Reading the interface of a minibinder against a bacterial DUF6314 domain-containing protein

Target sequence: MFDLWQELQKINHYHYQSQPGANSVMGWAGAGSGDVTCELDDQQTLYFKEAGQFTLQQNGYTVDTQNEFIWQRLNEHQIKLLHSRFGRNNAVELFVLSYHAETQQWISDAAHVCADDLYSSTVQWQDNAVEFSWTITGPRKQENLHYRYTR

Starting binder, 68 residues: RKKSKKRIELPKEFYEEFPPGFEFPPNIRQALIISKIQLEKLEKSPKDNSELIEKVKRIIKMLEEMLQ

Predicted structure:
Amino acid sequence: MFDLWQELQKINHYHYQSQPGANSVMGWAGAGSGDVTCELDDQQTLYFKEAGQFTLQQNGYTVDTQNEFIWQRLNEHQIKLLHSRFGRNNAVELFVLSYHAETQQWISDAAHVCADDLYSSTVQWQDNAVEFSWTITGPRKQENLHYRYTR
Amino acid sequence: RKKSKKRIELPKEFYEEFPPGFEFPPNIRQALIISKIQLEKLEKSPKDNSELIEKVKRIIKMLEEMLQ
Repeated sequence: MFDLWQELQKINHYHYQSQPGANSVMGWAGAGSGDVTCELDDQQTLYFKEAGQFTLQQNGYTVDTQNEFIWQRLNEHQIKLLHSRFGRNNAVELFVLSYHAETQQWISDAAHVCADDLYSSTVQWQDNAVEFSWTITGPRKQENLHYRYTR
Repeated sequence: RKKSKKRIELPKEFYEEFPPGFEFPPNIRQALIISKIQLEKLEKSPKDNSELIEKVKRIIKMLEEMLQ
């Protein structure tokens, strides 16, 4: 069994790629990397702070970046993902990941963060890393986002 | 435990147009630079993005005022 909850707590680094499709109006093609700082609260909530840099493919401009995800353990086989873009007291639920033993993957249930946008994701263990891929599809969005989390 | 650094307060409109998985700049100057690059991209696009162009122009104005 791929124990995502335990592996997330060990992560110290990320690599991030964005490859938007033709429908993406605001998406940025590029790649970045940085550090992950984990904070475990009440044994059920993991704050996942990301800080690093991102380089735009179109012109090579490099920007400092930060983000924060919240992983919340619901049970042995389900983990909720939220973000704290508007503060931890206003966390926005993204989706619930459920474990699929046949593929050894954590896969999101279908979710709408906005009425017109559909979010989906797959998380797997590969090459000693947590590989987190997700897509966002909507009227102005066709985002393909890939994180590789390592110790 | 208190936060060790104050989170930058960018205009709400900035966050609305970026997907939740996007890493975003922690400072106003870089947010302004990215917004100007985005505006240029939108203005060169053959699609009619006039409503979004106006939104990004408003974001740029807000960020410029925050730097005053």

The site is mostly target strands and their connecting loops. The binder's loop, residues 18 to 26, lies near target His83, Arg85 and Tyr119, while its second helix runs past target Tyr61, Val63 and the Met26 to Trp28 loop. Every structure and outcome here is computed, and none is measured.

Each candidate is compared with the parent, the best design so far, and its mutations are dropped unless it becomes the new parent. Mutated positions are always the binder's, and the partners they touch are the target's.

1. Q38L changes a second-helix glutamine that hydrogen-bonds to the Met26 backbone and rests against Met26 and Trp28. The change seems to hurt predicted binding. No reliable bound arrangement emerges. Leucine keeps much of the bulk but has no amide, so the lost hydrogen bond is a likely cause.

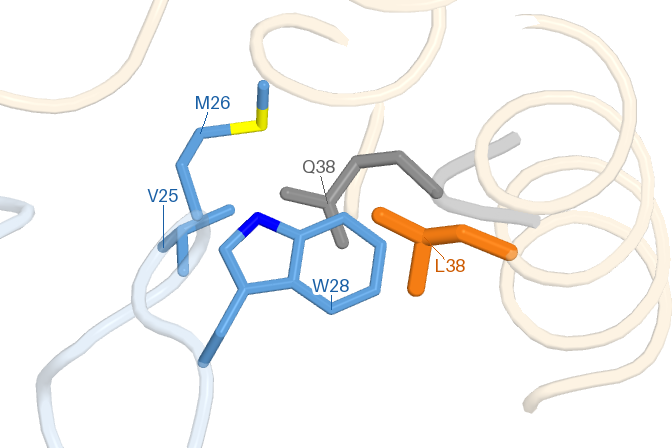
Q38L laid onto the parent's pose near target Val25, Met26 and Trp28, with the old side chain gray, the new one orange and target residues blue. The close-ups each come from a single predicted structure, whose polar contacts are dashed; the text counts only contacts that most of the models share.

2. P20Q replaces a loop proline that sits against His83, Leu94 and Tyr119, its backbone hydrogen-bonded to Asn67. Binding is predicted to be roughly preserved. Glutamine only grazes Arg85, Tyr119 and Ile136, and binder Phe18 loses its backbone bond to Arg85. The contacts don't explain why these losses cost so little.

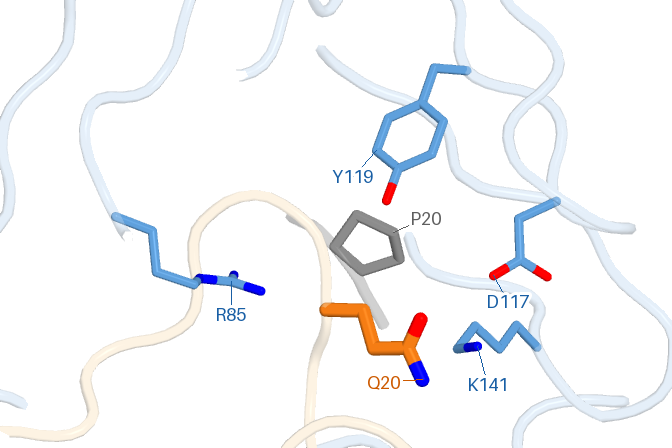
P20Q near target Arg85, Asp117, Tyr119 and Lys141, with the old binder laid onto the new pose.

3. E23Y swaps a loop glutamate that touches Tyr14, Tyr16 and Thr65, hydrogen-bonds to Tyr147 and the Asn67 backbone, and lies near Glu50. In the predictions, it appears to boost binding and becomes the parent. Tyrosine settles against Tyr16 and Thr65. Removing a negative charge beside Glu50 plausibly outweighs the lost hydrogen bonds.

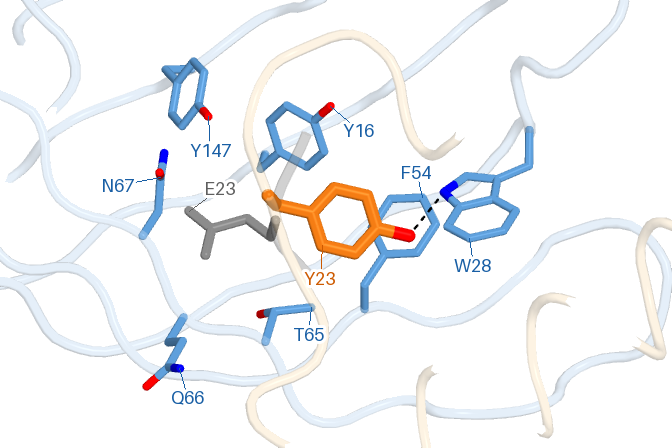
E23Y with target Tyr16, Trp28, Phe54, Thr65, Gln66, Asn67 and Tyr147.

4. Q30Y alters a second-helix glutamine that leans on Asp64 and hydrogen-bonds to its backbone. This variant is predicted to be a far worse binder than the parent. It has no dependable placement on the target. A rigid ring probably cannot reproduce the amide's fit against the strand.

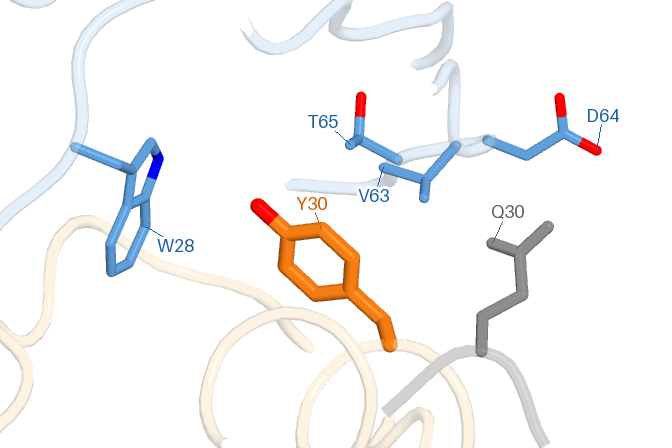
Q30Y with target Trp28, Val63, Asp64 and Thr65.

5. K41N shortens a second-helix lysine that hydrogen-bonds to the Gly27 backbone. The change seems to weaken computed binding. Asparagine bonds to Gln58 instead, apparently a poor exchange, which suggests this position needs the reach or charge to engage the target's loop.

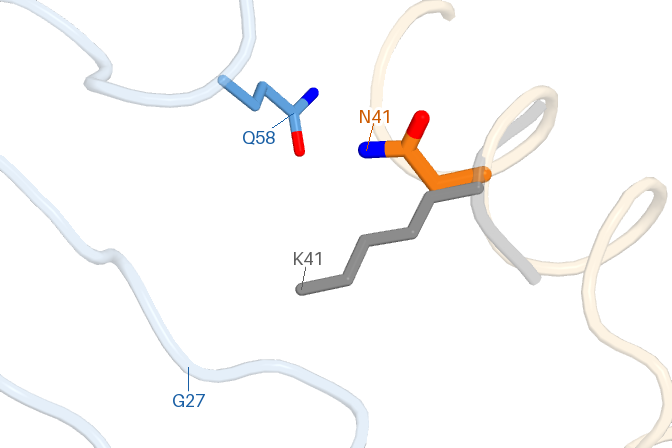
K41N with target Gly27 and Gln58.

6. E17W and I37S come together. Glu17, on the first helix, forms a salt bridge with Arg140, and Ile37, on the second, lies against Leu56 and Tyr61. Predicted binding is severely impaired, and no convincing complex forms. Losing either the charge pair or the hydrophobic packing could be responsible, and this candidate cannot separate them.

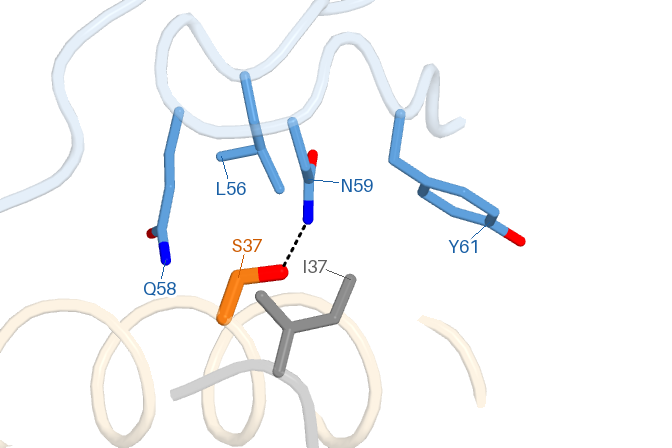
I37S with target Leu56, Gln58, Asn59 and Tyr61.

7. I37L and K41R change neighbours one helical turn apart, the isoleucine against Leu56 and Tyr61 and the lysine bonded to the Gly27 backbone. The pair appears to boost modelled binding greatly and becomes the parent. Both new side chains meet Trp28, and arginine hydrogen-bonds to the backbone of Val25, Met26 and Gly27. Its guanidinium group can serve several carbonyls at once, which may secure this loop, but neither mutation can take the credit alone.

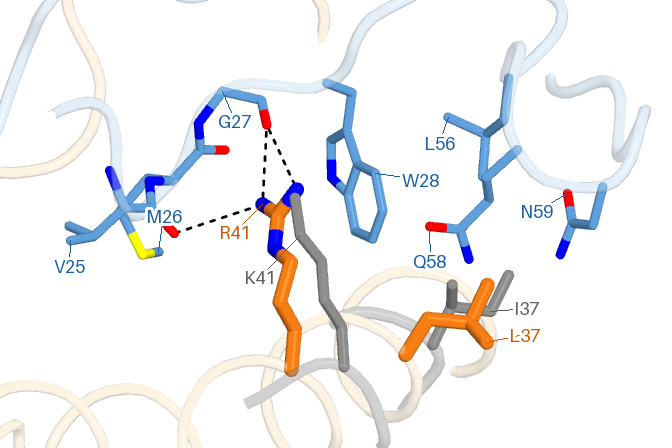
K41R and I37L with target Val25, Met26, Gly27, Trp28, Leu56, Gln58 and Asn59.

8. L37Y enlarges the leucine now resting on Trp28. The variant is predicted to bind far worse than the parent. Tyrosine leaves Trp28 for Leu56 and Asn59 and hydrogen-bonds to Gln58, while binder Pro25 and Gln30 lose their packing against Val63. The ring probably disturbs how the helix sits.

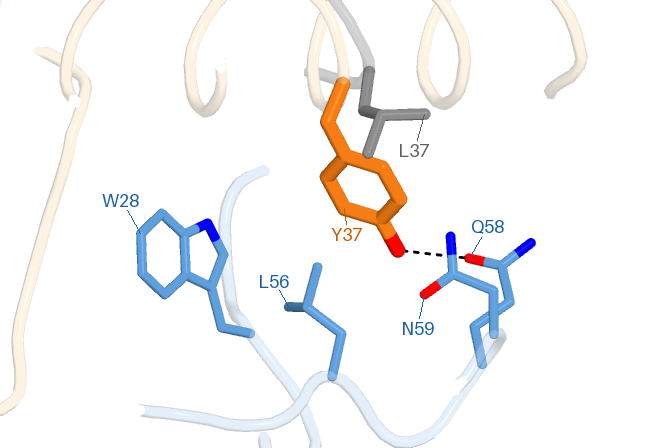
L37Y with target Trp28, Leu56, Gln58 and Asn59.

9. R41E reverses the charge of the arginine that covers Trp28 and bonds to the backbone from Val25 to Gly27. The change seems to hurt predicted binding badly, leaving no trustworthy pose. A carboxylate cannot donate hydrogen bonds to backbone carbonyls and likely repels them.

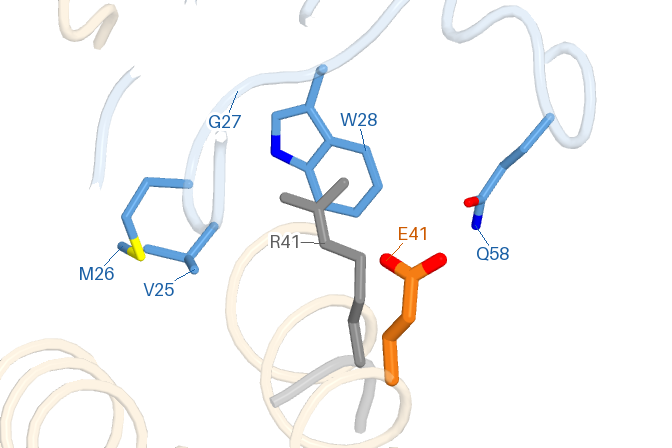
R41E laid onto the parent's pose near target Val25, Met26, Gly27, Trp28 and Gln58.

10. Q30L and V56E are paired. Gln30 touches Val63 and Asp64 and bonds to the Asp64 backbone, while Val56, on the third helix, hardly reaches Met26. Binding is expected to be heavily impaired. The binder docks differently, with Leu30 against Trp134 and Leu145, and Glu56 touching Phe86 and forming a salt bridge with Arg85. Either mutation could drive the move, and the new contacts apparently don't compensate.

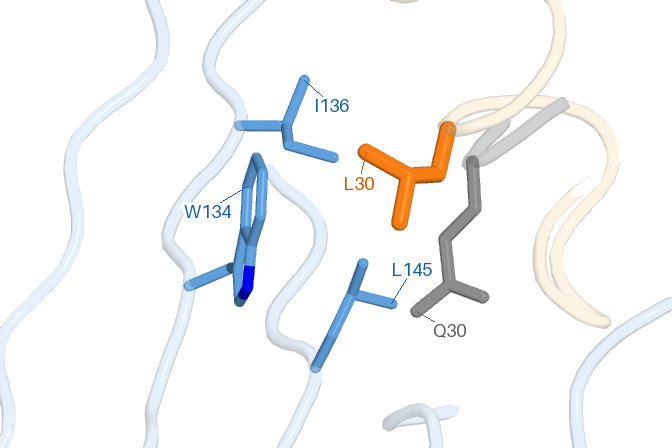
Q30L near target Trp134, Ile136 and Leu145, with the old binder laid onto the new pose.

11. P20G and Q30G remove two side chains. Pro20 lies against His83 and Leu94, with a backbone bond to His83, and Gln30 holds Val63 and Asp64. Together they appear to compromise modelled binding severely. The pose shifts, Gly20 makes no lasting contact, and Gly30 only brushes Val63. Lost contacts and a looser backbone may both contribute, though the blame cannot be divided.

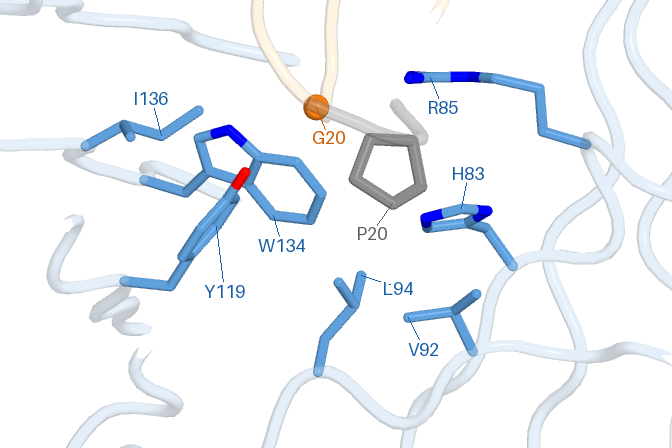
P20G with target His83, Arg85, Val92, Leu94, Tyr119, Trp134 and Ile136.

12. G21L adds a side chain to a loop glycine that skims Asn67, Phe69, His83, Arg85, Trp134 and Tyr147. This variant is a far worse predicted binder than the parent. Leucine nestles among Phe69, His83, Tyr119, Trp134 and Ile136, but binder Pro19 loses its bond to Arg85 and Pro20 leaves Leu94. Filling the hollow seems to displace the neighbouring residues.

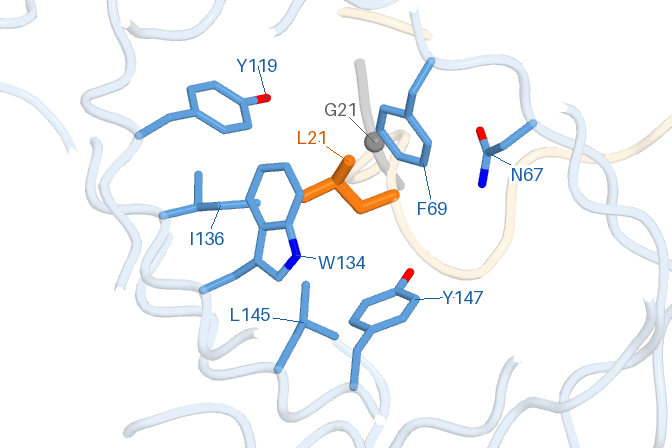
G21L with target Asn67, Phe69, Tyr119, Trp134, Ile136, Leu145 and Tyr147.

13. P19G and G21E alter that lightly touching glycine along with a proline whose backbone bonds to Arg85. The changes seem to hurt computed binding greatly. Gly19 barely meets Arg85. Glu21 hydrogen-bonds to Tyr119 and pairs with Lys141, but sits near Glu143 and against Trp134, Ile136 and Leu145. A charge in such greasy surroundings may be costly, and so may losing the proline.

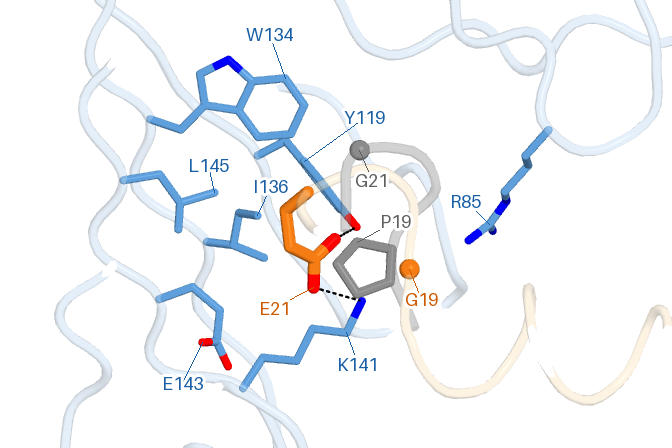
G21E and P19G with target Arg85, Tyr119, Trp134, Ile136, Lys141, Glu143 and Leu145.

14. P19Y and Q30D replace the proline bonded to Arg85 and the glutamine holding Val63 and Asp64. Predicted binding is impaired. Tyr19 scarcely touches Arg85, and Asp30 keeps Val63 but hydrogen-bonds to Tyr61 in place of Asp64. Each position gives up a backbone hydrogen bond, so either could account for the decline.

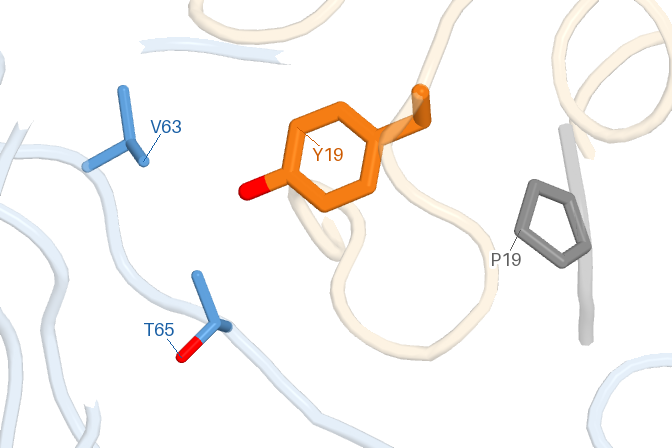
P19Y near target Val63 and Thr65, with the old binder laid onto the new pose.

15. Y23E and Q38L come together. Tyr23 now touches Tyr16, Thr65 and Asn67 and hydrogen-bonds to Glu50 and Tyr147, while Gln38 bonds to the Val25 backbone and contacts Met26 and Trp28. The pair appears to compromise predicted binding severely, and no credible pose is found. Q38L is the natural suspect, having been harmful alone in an earlier parent.

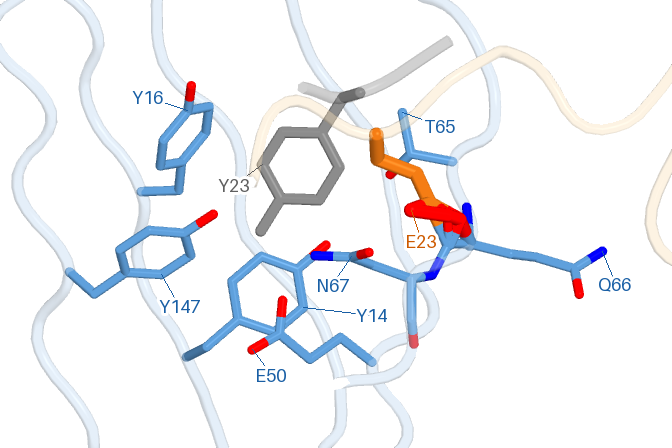
Y23E with target Tyr14, Tyr16, Glu50, Thr65, Gln66, Asn67 and Tyr147.

16. Y23F removes only the hydroxyl from the tyrosine bonded to Glu50 and Tyr147. The variant is modelled as a far worse binder than the parent. The ring lies against Tyr16, Trp28, Phe54 and Thr65 without those bonds, and binder Pro25 and Gln30 lose their packing against Val63. A polar group here probably helps hold the loop in place.

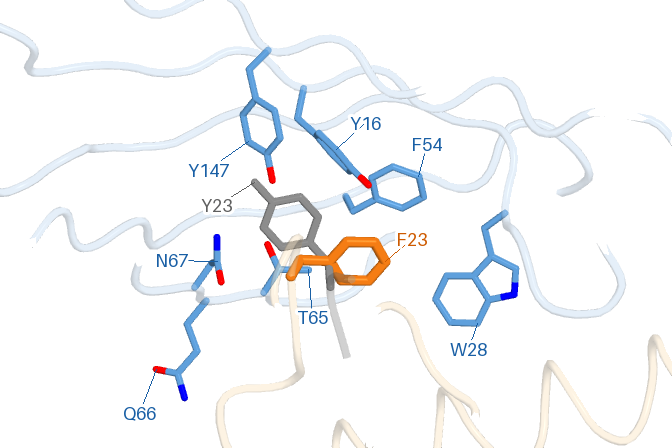
Y23F with target Tyr16, Trp28, Phe54, Thr65, Gln66, Asn67 and Tyr147.

17. Y23E, this time alone, replaces the same tyrosine beside Tyr16, Thr65, Asn67, Glu50 and Tyr147. The change seems to help predicted binding and becomes the parent. Glutamate now lies against His83 and forms a salt bridge with Arg85, while binder Gly21 bonds to His83 and Phe22 meets Glu143 and Leu145. In the starting design this glutamate sat near Glu50, so its new partner may explain the reversal. The result also points to Q38L as the problem in candidate 15.

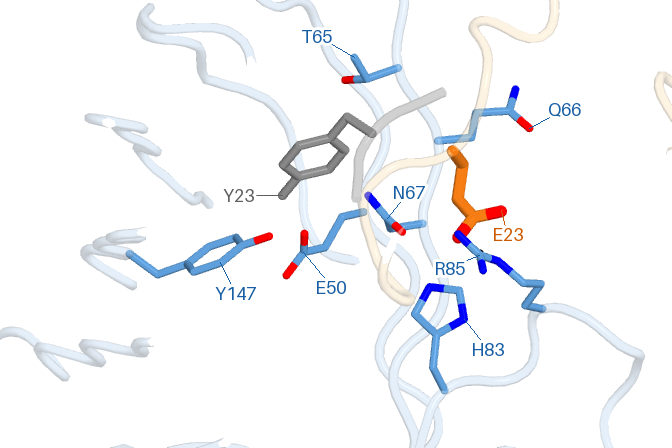
Y23E with target Glu50, Thr65, Gln66, Asn67, His83, Arg85 and Tyr147.

18. E17D shortens the glutamate paired with Arg140. Binding is predicted to be impaired. Aspartate keeps the salt bridge and also touches Val25, but binder Tyr15 and Phe18 lose their backbone bonds to Arg85. Maintaining the bridge with a shorter side chain may pull this segment out of position.

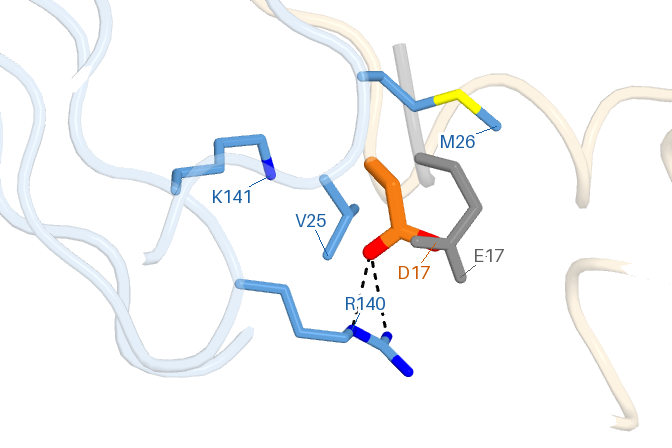
E17D with target Val25, Met26, Arg140 and Lys141.

The best design overall is candidate 17, which has a confidently modelled interface and is predicted to bind far better than the start. It differs only by I37L and K41R, since position 23 has returned to glutamate.

Final binder: RKKSKKRIELPKEFYEEFPPGFEFPPNIRQALIISKLQLERLEKSPKDNSELIEKVKRIIKMLEEMLQ

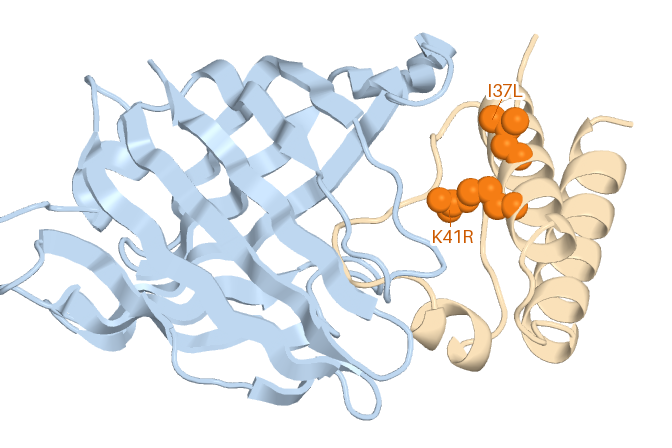
The final complex, with the target pale blue, the binder pale orange and side chains that differ from the start as orange spheres.

So what does this target want? The predictions favor a helix that offers hydrogen-bond donors to the target's Val25 to Gly27 backbone while covering its Trp28. That means binder Gln38 and Arg41, with a medium aliphatic side chain such as leucine at 37. They also favor keeping Gln30 at the target's Val63 and Asp64, as every candidate that changes it fares worse, although only Q30Y does so alone.

Around target Arg85, the predictions favor preserving the binder's backbone bonds, with Pro19 and Gly21 in the loop and the longer acid, Glu17, reaching target Arg140. Position 20 tolerates glutamine, at least in the starting design. Position 23 suits a polar group with a partner, preferably glutamate paired with target Arg85 once Leu37 and Arg41 are present.

They disfavor tyrosine at 30 or 37, leucine at 38, a short or acidic residue at 41, phenylalanine at 23 and added bulk at 21. New contacts at one position often come at the expense of others, so check what the rest of the interface gives up.